The target is a DUF5069 domain-containing protein from Cystobacterineae.

Target sequence: MAKTREQKLFGAAVLKTSFQLRGALDSPAFKGIYPGVLRDLGIEDSDVDAFIEANRDAVEKAARGQP

Starting antibody Fv: VH: QVQLQQSGAELMKPGASVKISCKSTGYSITELPMEWIKQRPGHGLEWIGEIDAGKGRRNYNEKFKGKATFTADTSSNTAYMQLSSLTFEDSAVYYCAREDPDDLSRVLDYWGQGTSVTVSS VL: DIVMTQSPSSLSASLGGRVTITCKASQDIFYHLGWYQHRPGKGPRLLIHYTKFLEPGIPSRFSGGGSGRDYSFNISNLEPEDIATYYCLQFHPGFTFGGGTKLEIK

A model of the two together, with the target as the first chain:
């Protein structure tokens, strides 16, 4: 099934936030992974940041691996 | 360079306990978490749990609580897993593996060679 | 609690050929998936981390992709040293391996 824009944003937001919670946004792993994910999804980092701000509780819960 | 050397094969009877060692060279076991993995014939790989000797943290897969116990001896740079109350289902190859030194990635970059445990009457 | 369903359990292919292995997670794992190669007598070796990113020294004939719950792994231009069992591993949360895929070359 094709993913919606909201599903794409949520997936990227959770990925970014999982690195952010570990203090890892400067890590080689994040730098090697995140831009490619954005490109594959056709979304911008600024859109992901806006989504995180608007949906912080849900994004952080998923980033910690909580149901 | 980085190497995880595990103890040798064990032939055990049901009800016994066994302790498997994993000696690190090339890094200190206090620097990175150590993972333990089980491979039963025909069942693939199964995560048992982890020990972070540097932070004093242990996490067990719920399935293995009461079965596996993790310890570490930092002076010998060796991690241990003890399996208690052995049954035939504990017959498996057991691996230790470390997390990437960039602990931000949660990947297992080096693995031990495996320790075979056979439980038979 | 996350189940990883890996397919197929075994396959046979020709030298120089291409194979595809899939893993499906029981819930979204948000790219938190690695692919490991396990040759007999050695510990597993990490090939791909975070879905599609090759570890240093791993040939580009190995590739991965996917998102959400659905992930894939490909080997092109098969070589004899590719005979192994391959596993996916999810790490969000804990660690769950797929059931493995035994690759043989005919």
């Amino acid at each position: 099934m094709a993913k919606t824009r909201e599903q794409k944003l949520f997936g990227a937001a959770v990925l970014k936030t999982s690195f952010q919670l570990r203090g890892a946004l400067d890590s080689p792993a994040f730098k090697g992974i995140y831009p490619g994910v954005l490109r594959d999804l056709g979304i911008e980092d600024s859109d992901v940041d806006a989504f995180i701000e608007a949906n912080r509780d849900a994004v952080e819960k998923a980033a910690r691996g909580q149901p | 360079q980085v190497q995880l050397q595990q103890s040798g094969a064990e032939l055990m009877k049901p009800g016994a306990s066994v302790k498997i060692s994993c000696k690190s060279t090339g890094y200190s076991i206090t620097e990175l978490p150590m993972e333990w993995i089980k491979q039963r014939p025909g069942h693939g790989l199964e995560w048992i749990g982890e020990i972070d000797a540097g932070k004093g943290r242990r996490n067990y897969n719920e399935k293995f609580k009461g079965k596996a116990t993790f310890t570490a001896d930092t002076s010998s740079n060796t991690a241990y897993m003890q399996l208690s109350s052995l049954t035939f289902e504990d017959s498996a190859v057991y691996y230790c593996a470390r997390e990437d030194p960039d602990d931000l990635s949660r990947v297992l970059d080096y693995w031990g060679q495996g320790t075979s445990v056979t439980v038979s009457s | 609690d996350i189940v990883m369903t890996q397919s197929p359990s075994s396959l046979s292919a020709s030298l120089g050929g291409r194979v595809t292995i899939t893993c499906k997670a029981s819930q979204d794992i948000f790219y938190h998936l690695g692919w490991y190669q396990h040759r007999p007598g050695k510990g597993p070796r990490l090939l791909i981390h975070y879905t599609k990113f090759l570890e240093p020294g791993i040939p580009s004939r190995f590739s991965g992709g996917g998102s959400g719950r659905d992930y894939s792994f490909n080997i092109s231009n098969l070589e004899p040293e590719d005979i192994a069992t391959y596993y996916c591993l999810q790490f969000h949360p804990g660690f769950t391996f797929g059931g493995g895929t035994k690759l043989e070359i005919k």

Every structure here is a computer model, and every effect on binding is predicted from it rather than measured.

We begin with VL F30I+Y31S, numbering each chain sequentially. Both positions lie in CDR-L1, where F30 rests against target F10, G11, V14 and A62, and Y31 against target L15 and V37. Swapping in this pair is predicted to leave the antibody a far weaker binder. The model cannot place it reliably, so we have no new contacts to read. Losing two neighboring rings probably uncovers a largely hydrophobic surface, and the starting design remains the current lead.

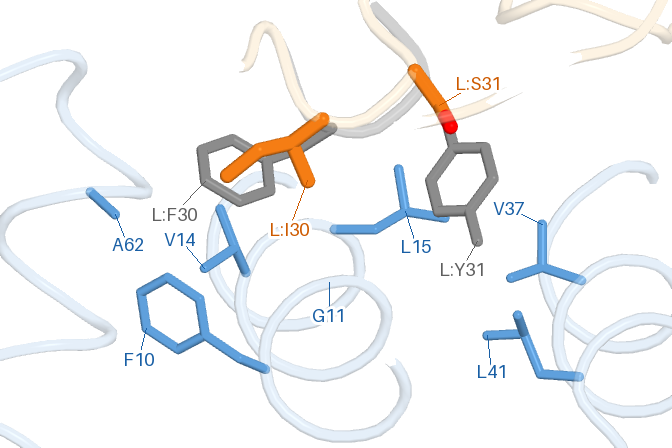
VL F30I+Y31S laid onto the earlier pose, with old side chains gray, new ones orange and target residues, including F10, V14 and L15, blue. Throughout, dashed lines are the polar contacts of just the one model drawn; the text goes by what most predictions agree on, which may be fewer bonds.

Next is VL Y31I+F53L. Y31 covers target L15 and V37, while F53, in CDR-L2, lies over target G32 and I33. This variant's predicted affinity falls sharply, and no dependable complex emerges. Both replacements are hydrophobic, so greasiness alone seems insufficient, though we cannot say which ring is missed more.

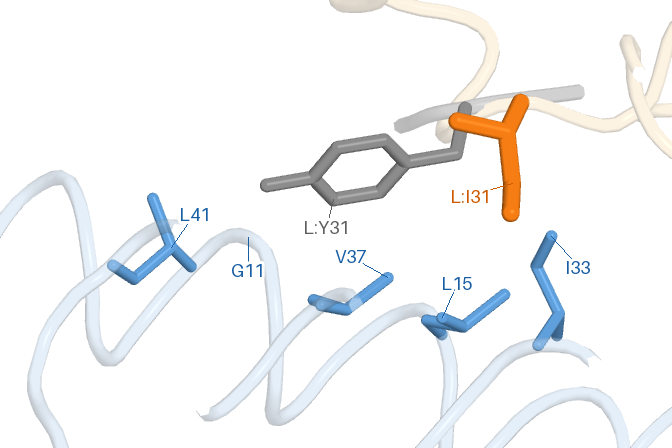
VL Y31I with target L15, I33, V37 and L41.

Now take VL F30I+K52N. F30 sits on the target patch around F10, and K52, in CDR-L2, forms a salt bridge with target D40. Given these substitutions, the antibody is expected to bind much worse. Its position on the target is uncertain. Neutral asparagine cannot keep the charge pairing, and isoleucine offers less surface than phenylalanine; either could be costly.

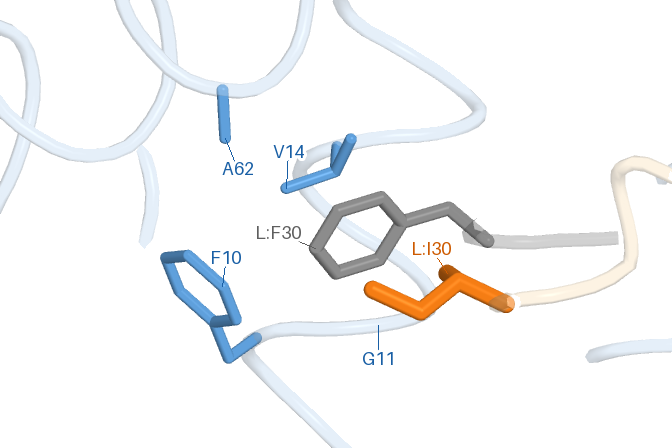
VL F30I with target F10, G11, V14 and A62.

We move to CDR-H3 with VH L104Y+S105P. L104 leans on target R22 and A24 and hydrogen-bonds to R22 through its backbone, while S105 just grazes R22. In the modelled complex, this is a strongly affinity-reducing change, with no trustworthy binding arrangement. Proline may force the loop into another shape, or tyrosine may be too bulky here.

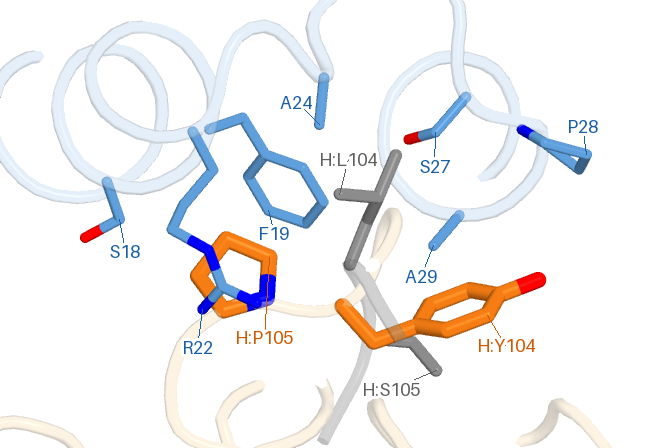
VH L104Y+S105P with target residues including F19, R22 and A24.

Back in CDR-L1, consider VL F30Y+H32F. F30 touches target F10, G11, V14 and A62, and H32 hydrogen-bonds to target S18. Swapping these in is predicted to give a far weaker binder, one the model cannot dock with confidence. Tyrosine keeps the ring at 30, whereas phenylalanine at 32 cannot keep the hydrogen bond, which makes H32F the likelier culprit.

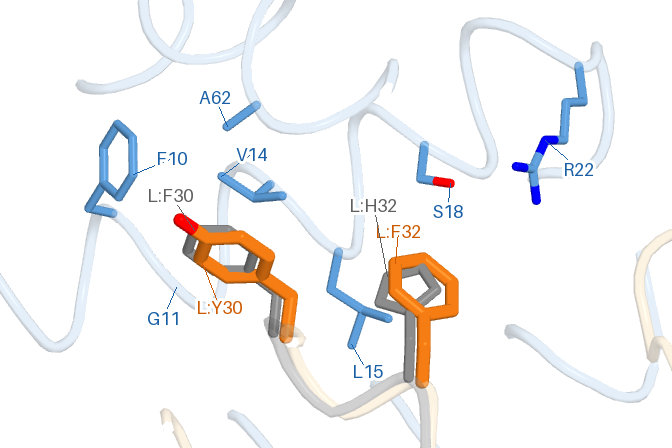
VL F30Y+H32F with target F10, V14, S18 and their neighbors.

VL Y31V+H32L replaces the tyrosine on target L15 and V37 together with the histidine bonded to target S18. The variant's computed affinity drops steeply, and its placement is unresolved. Valine has less reach than tyrosine and leucine has no polar group, so both packing and hydrogen bonding plausibly suffer.

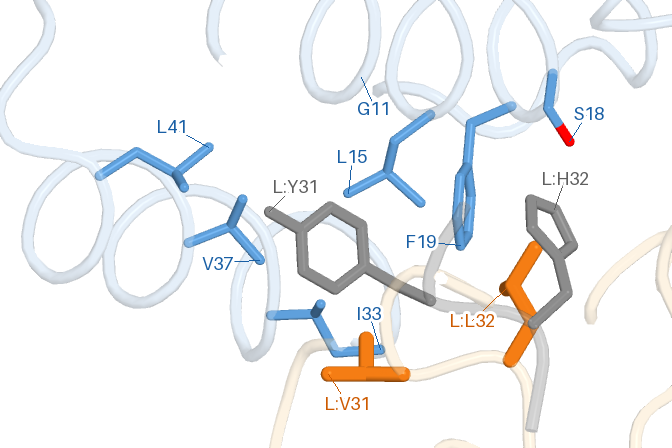
VL Y31V+H32L with target residues including L15, S18 and V37.

Then comes VL F30T+Y50G. F30 covers the patch around target F10. Y50, in CDR-L2, nestles against target L15, F19 and I33 and hydrogen-bonds to target R22. With this pair, the antibody is expected to bind far worse, and no credible pose appears. Glycine removes a side chain doing two jobs, and threonine is a small substitute for a ring, so much of the contact surface is probably gone.

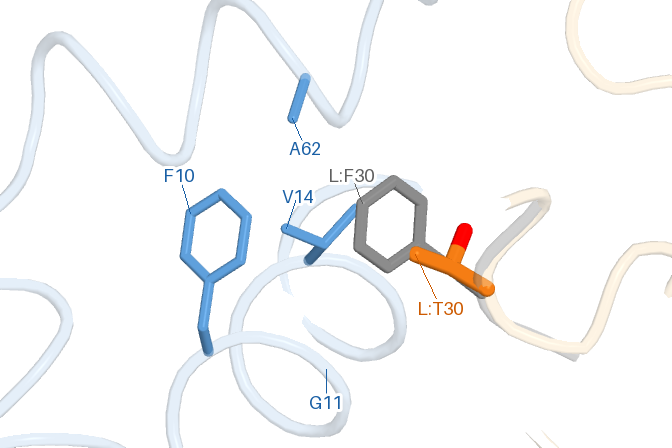
VL F30T laid onto the earlier pose, with target F10, G11, V14 and A62.

The next variant is VH R106G with VL F30Y. R106, in CDR-H3, has no lasting contact with the target, while F30 meets target F10, G11, V14 and A62. This is predicted to be an affinity-enhancing change, and it becomes the current lead. Y30 keeps those same partners, G106 stays clear of the target, and VH L104 loses its packing against target R22. The contacts do not explain the gain. Glycine might relax the loop, but we cannot divide the credit. We do learn that tyrosine is acceptable at VL 30, which strengthens our suspicion of H32F.

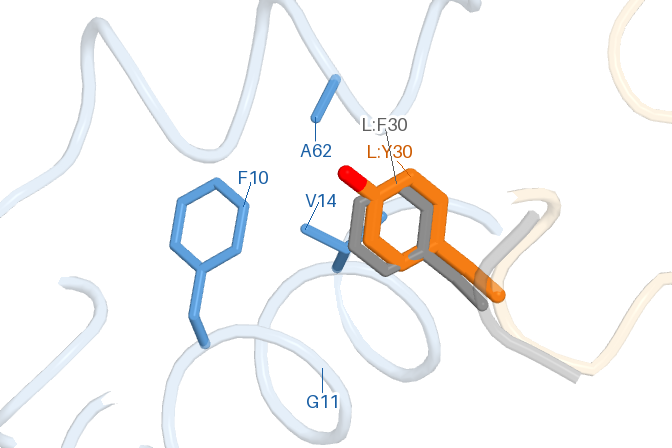
VL F30Y with target F10, G11, V14 and A62.

On this new background we try VL Y31I+H32L, where Y31 contacts target L15 and V37 and H32 bonds to target S18. Swapping in the pair leaves a much weaker predicted binder, without a reliable pose. Isoleucine is larger than the valine tried earlier, but the pair still lacks a ring and a hydrogen-bonding partner, probably the same problem as before.

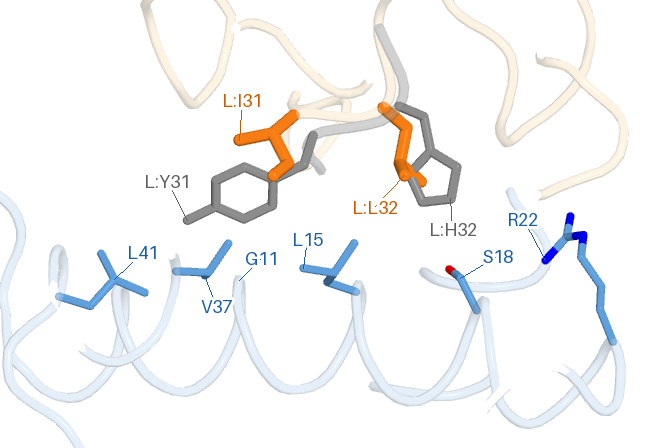
VL Y31I+H32L with target L15, S18, V37 and nearby residues.

Now consider VH D103E with VL F53Y. D103, in CDR-H3, only brushes target R22 and A24, and F53 in the current lead rests on target G32. The variant's predicted affinity increases, and we carry both substitutions forward. E103 makes no persistent contact here, but Y53 spreads across target P28, A29, G32 and I33. These mostly small helical residues leave room for a flat ring, so broader coverage is a plausible reason, although the glutamate may contribute too.

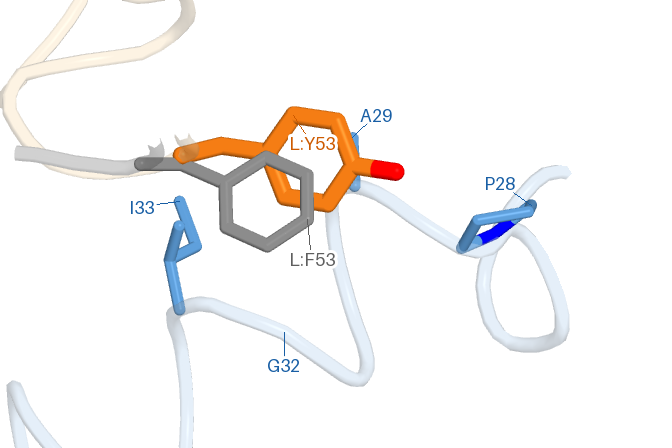
VL F53Y with target P28, A29, G32 and I33.

We turn to VH L104N with VL H49V. In the current lead L104 again leans on target R22, and H49, a framework residue, skims target A29. Given these substitutions, the antibody is expected to bind about as well as before, so the lead stands. N104 lightly touches target F19 and R22, and V49 has no stable contact. Neither original side chain seems essential.

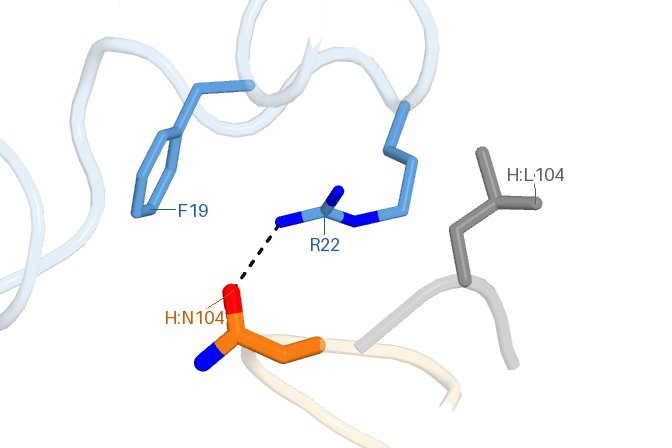
VH L104N with target F19 and R22, the old binder laid onto the new pose.

VH D102E+L104Q stays within CDR-H3, where D102 grazes target A24 and L104 contacts target R22. For the modelled complex this is roughly an affinity-neutral change, and we do not keep it. E102 brushes target S27, and Q104 brushes R22. Both seem to sit at the rim of the interface, where polar side chains can remain in water at little cost.

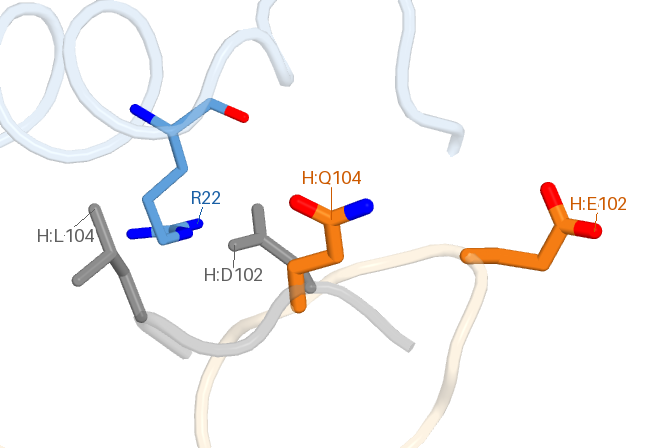
VH L104Q+D102E with target R22, the old binder laid onto the new pose.

Next we have VL Y30V+Y50K. Y30 lies on target F10, G11, V14 and A62, while Y50 joins packing against target L15, F19 and I33 with a hydrogen bond to target R22. Swapping in this pair is predicted to weaken binding greatly, and the model finds no convincing complex. Lysine would bring a positive charge into a hydrophobic site beside an arginine, and valine would cover less than the ring it replaces. Either could account for the loss.

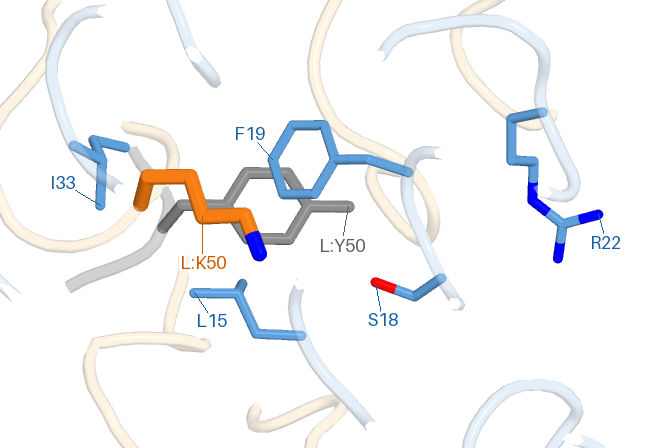
VL Y50K with target L15, S18, F19, R22 and I33.

Now take VH L104Q+V107A, both in CDR-H3. L104 rests against target R22, and V107 has no regular contact with the target. This variant's predicted affinity increases, making it the current lead. Q104 just grazes R22 and A107 stays off the target, so these contacts offer no explanation. Since L104Q with D102E was neutral, the smaller residue at 107 may help the loop settle, but V107A is never tested alone.

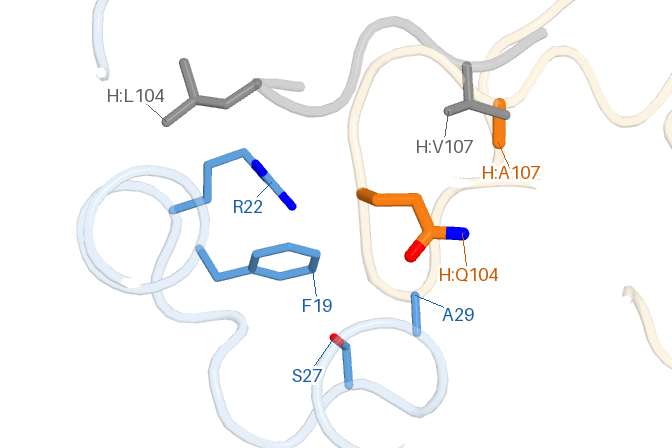
VH L104Q+V107A with target F19, R22, S27 and A29, the old binder laid onto the new pose.

Then there is VL Y31R+Y53D. Y31 covers target L15 and V37, and Y53 now lies against target P28, A29 and I33. With these substitutions, the antibody is expected to bind far worse, and its docking is uncertain. Both put a charge against nonpolar surface, where shedding water is likely to be expensive. The lead is unchanged.

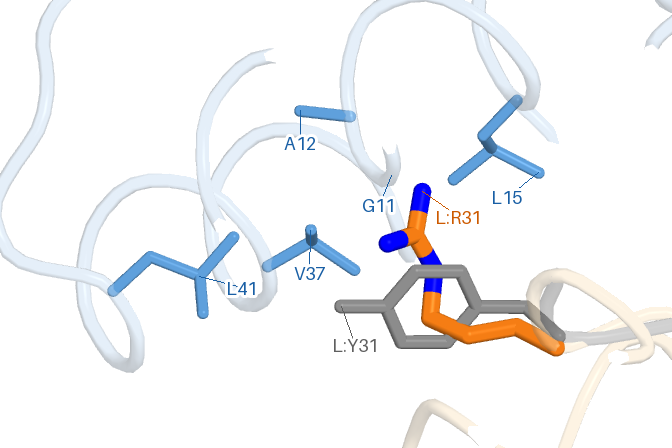
VL Y31R laid onto the earlier pose, with target residues including L15, V37 and L41.

The best design overall therefore carries VH D103E+L104Q+R106G+V107A and VL F30Y+F53Y. It is predicted to bind far better than the starting antibody, with a confidently modelled interface. In this complex VH E103 does engage the target, hydrogen-bonding to R22 through its own backbone and both touching A29 and bonding to that residue's backbone.

Final sequence: VH: QVQLQQSGAELMKPGASVKISCKSTGYSITELPMEWIKQRPGHGLEWIGEIDAGKGRRNYNEKFKGKATFTADTSSNTAYMQLSSLTFEDSAVYYCAREDPDEQSGALDYWGQGTSVTVSS VL: DIVMTQSPSSLSASLGGRVTITCKASQDIYYHLGWYQHRPGKGPRLLIHYTKYLEPGIPSRFSGGGSGRDYSFNISNLEPEDIATYYCLQFHPGFTFGGGTKLEIK

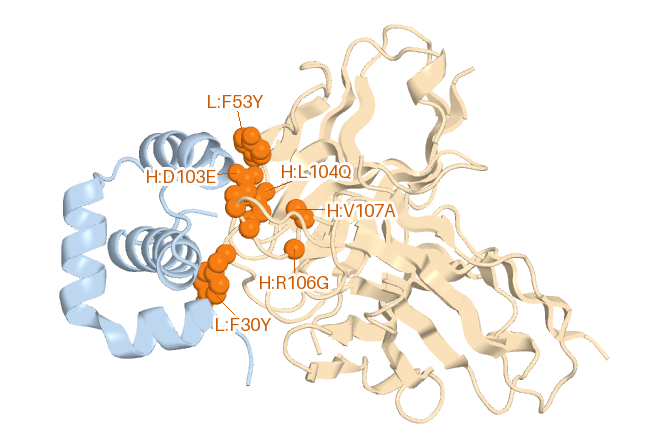
The whole final complex, with the target pale blue, the binder pale orange and side chains that differ from the start as orange spheres.

So what does this target want? The predictions favor aromatic VL side chains laid across its helices: tyrosine or phenylalanine at 30 over target F10, G11, V14 and A62, tyrosine at 31 over target L15 and V37, tyrosine at 50 against target L15, F19 and I33, and tyrosine at 53 over target P28, A29 and I33. Polar links accompany these rings, from VL H32 to target S18, VL Y50 to target R22 and VL K52 to target D40. VL H92, never varied, bonds to the backbone of target A62.

CDR-H3 appears more adjustable, accepting glutamate at VH 103, an amide at 104 and small residues at 106 and 107. The predictions argue against trading the VL rings for aliphatic, small or charged side chains, removing the polar groups at VL 32 and 52, or combining tyrosine and proline at VH 104 and 105. Because every substitution is tested in a pair, these preferences are firmer as a pattern than at any single position.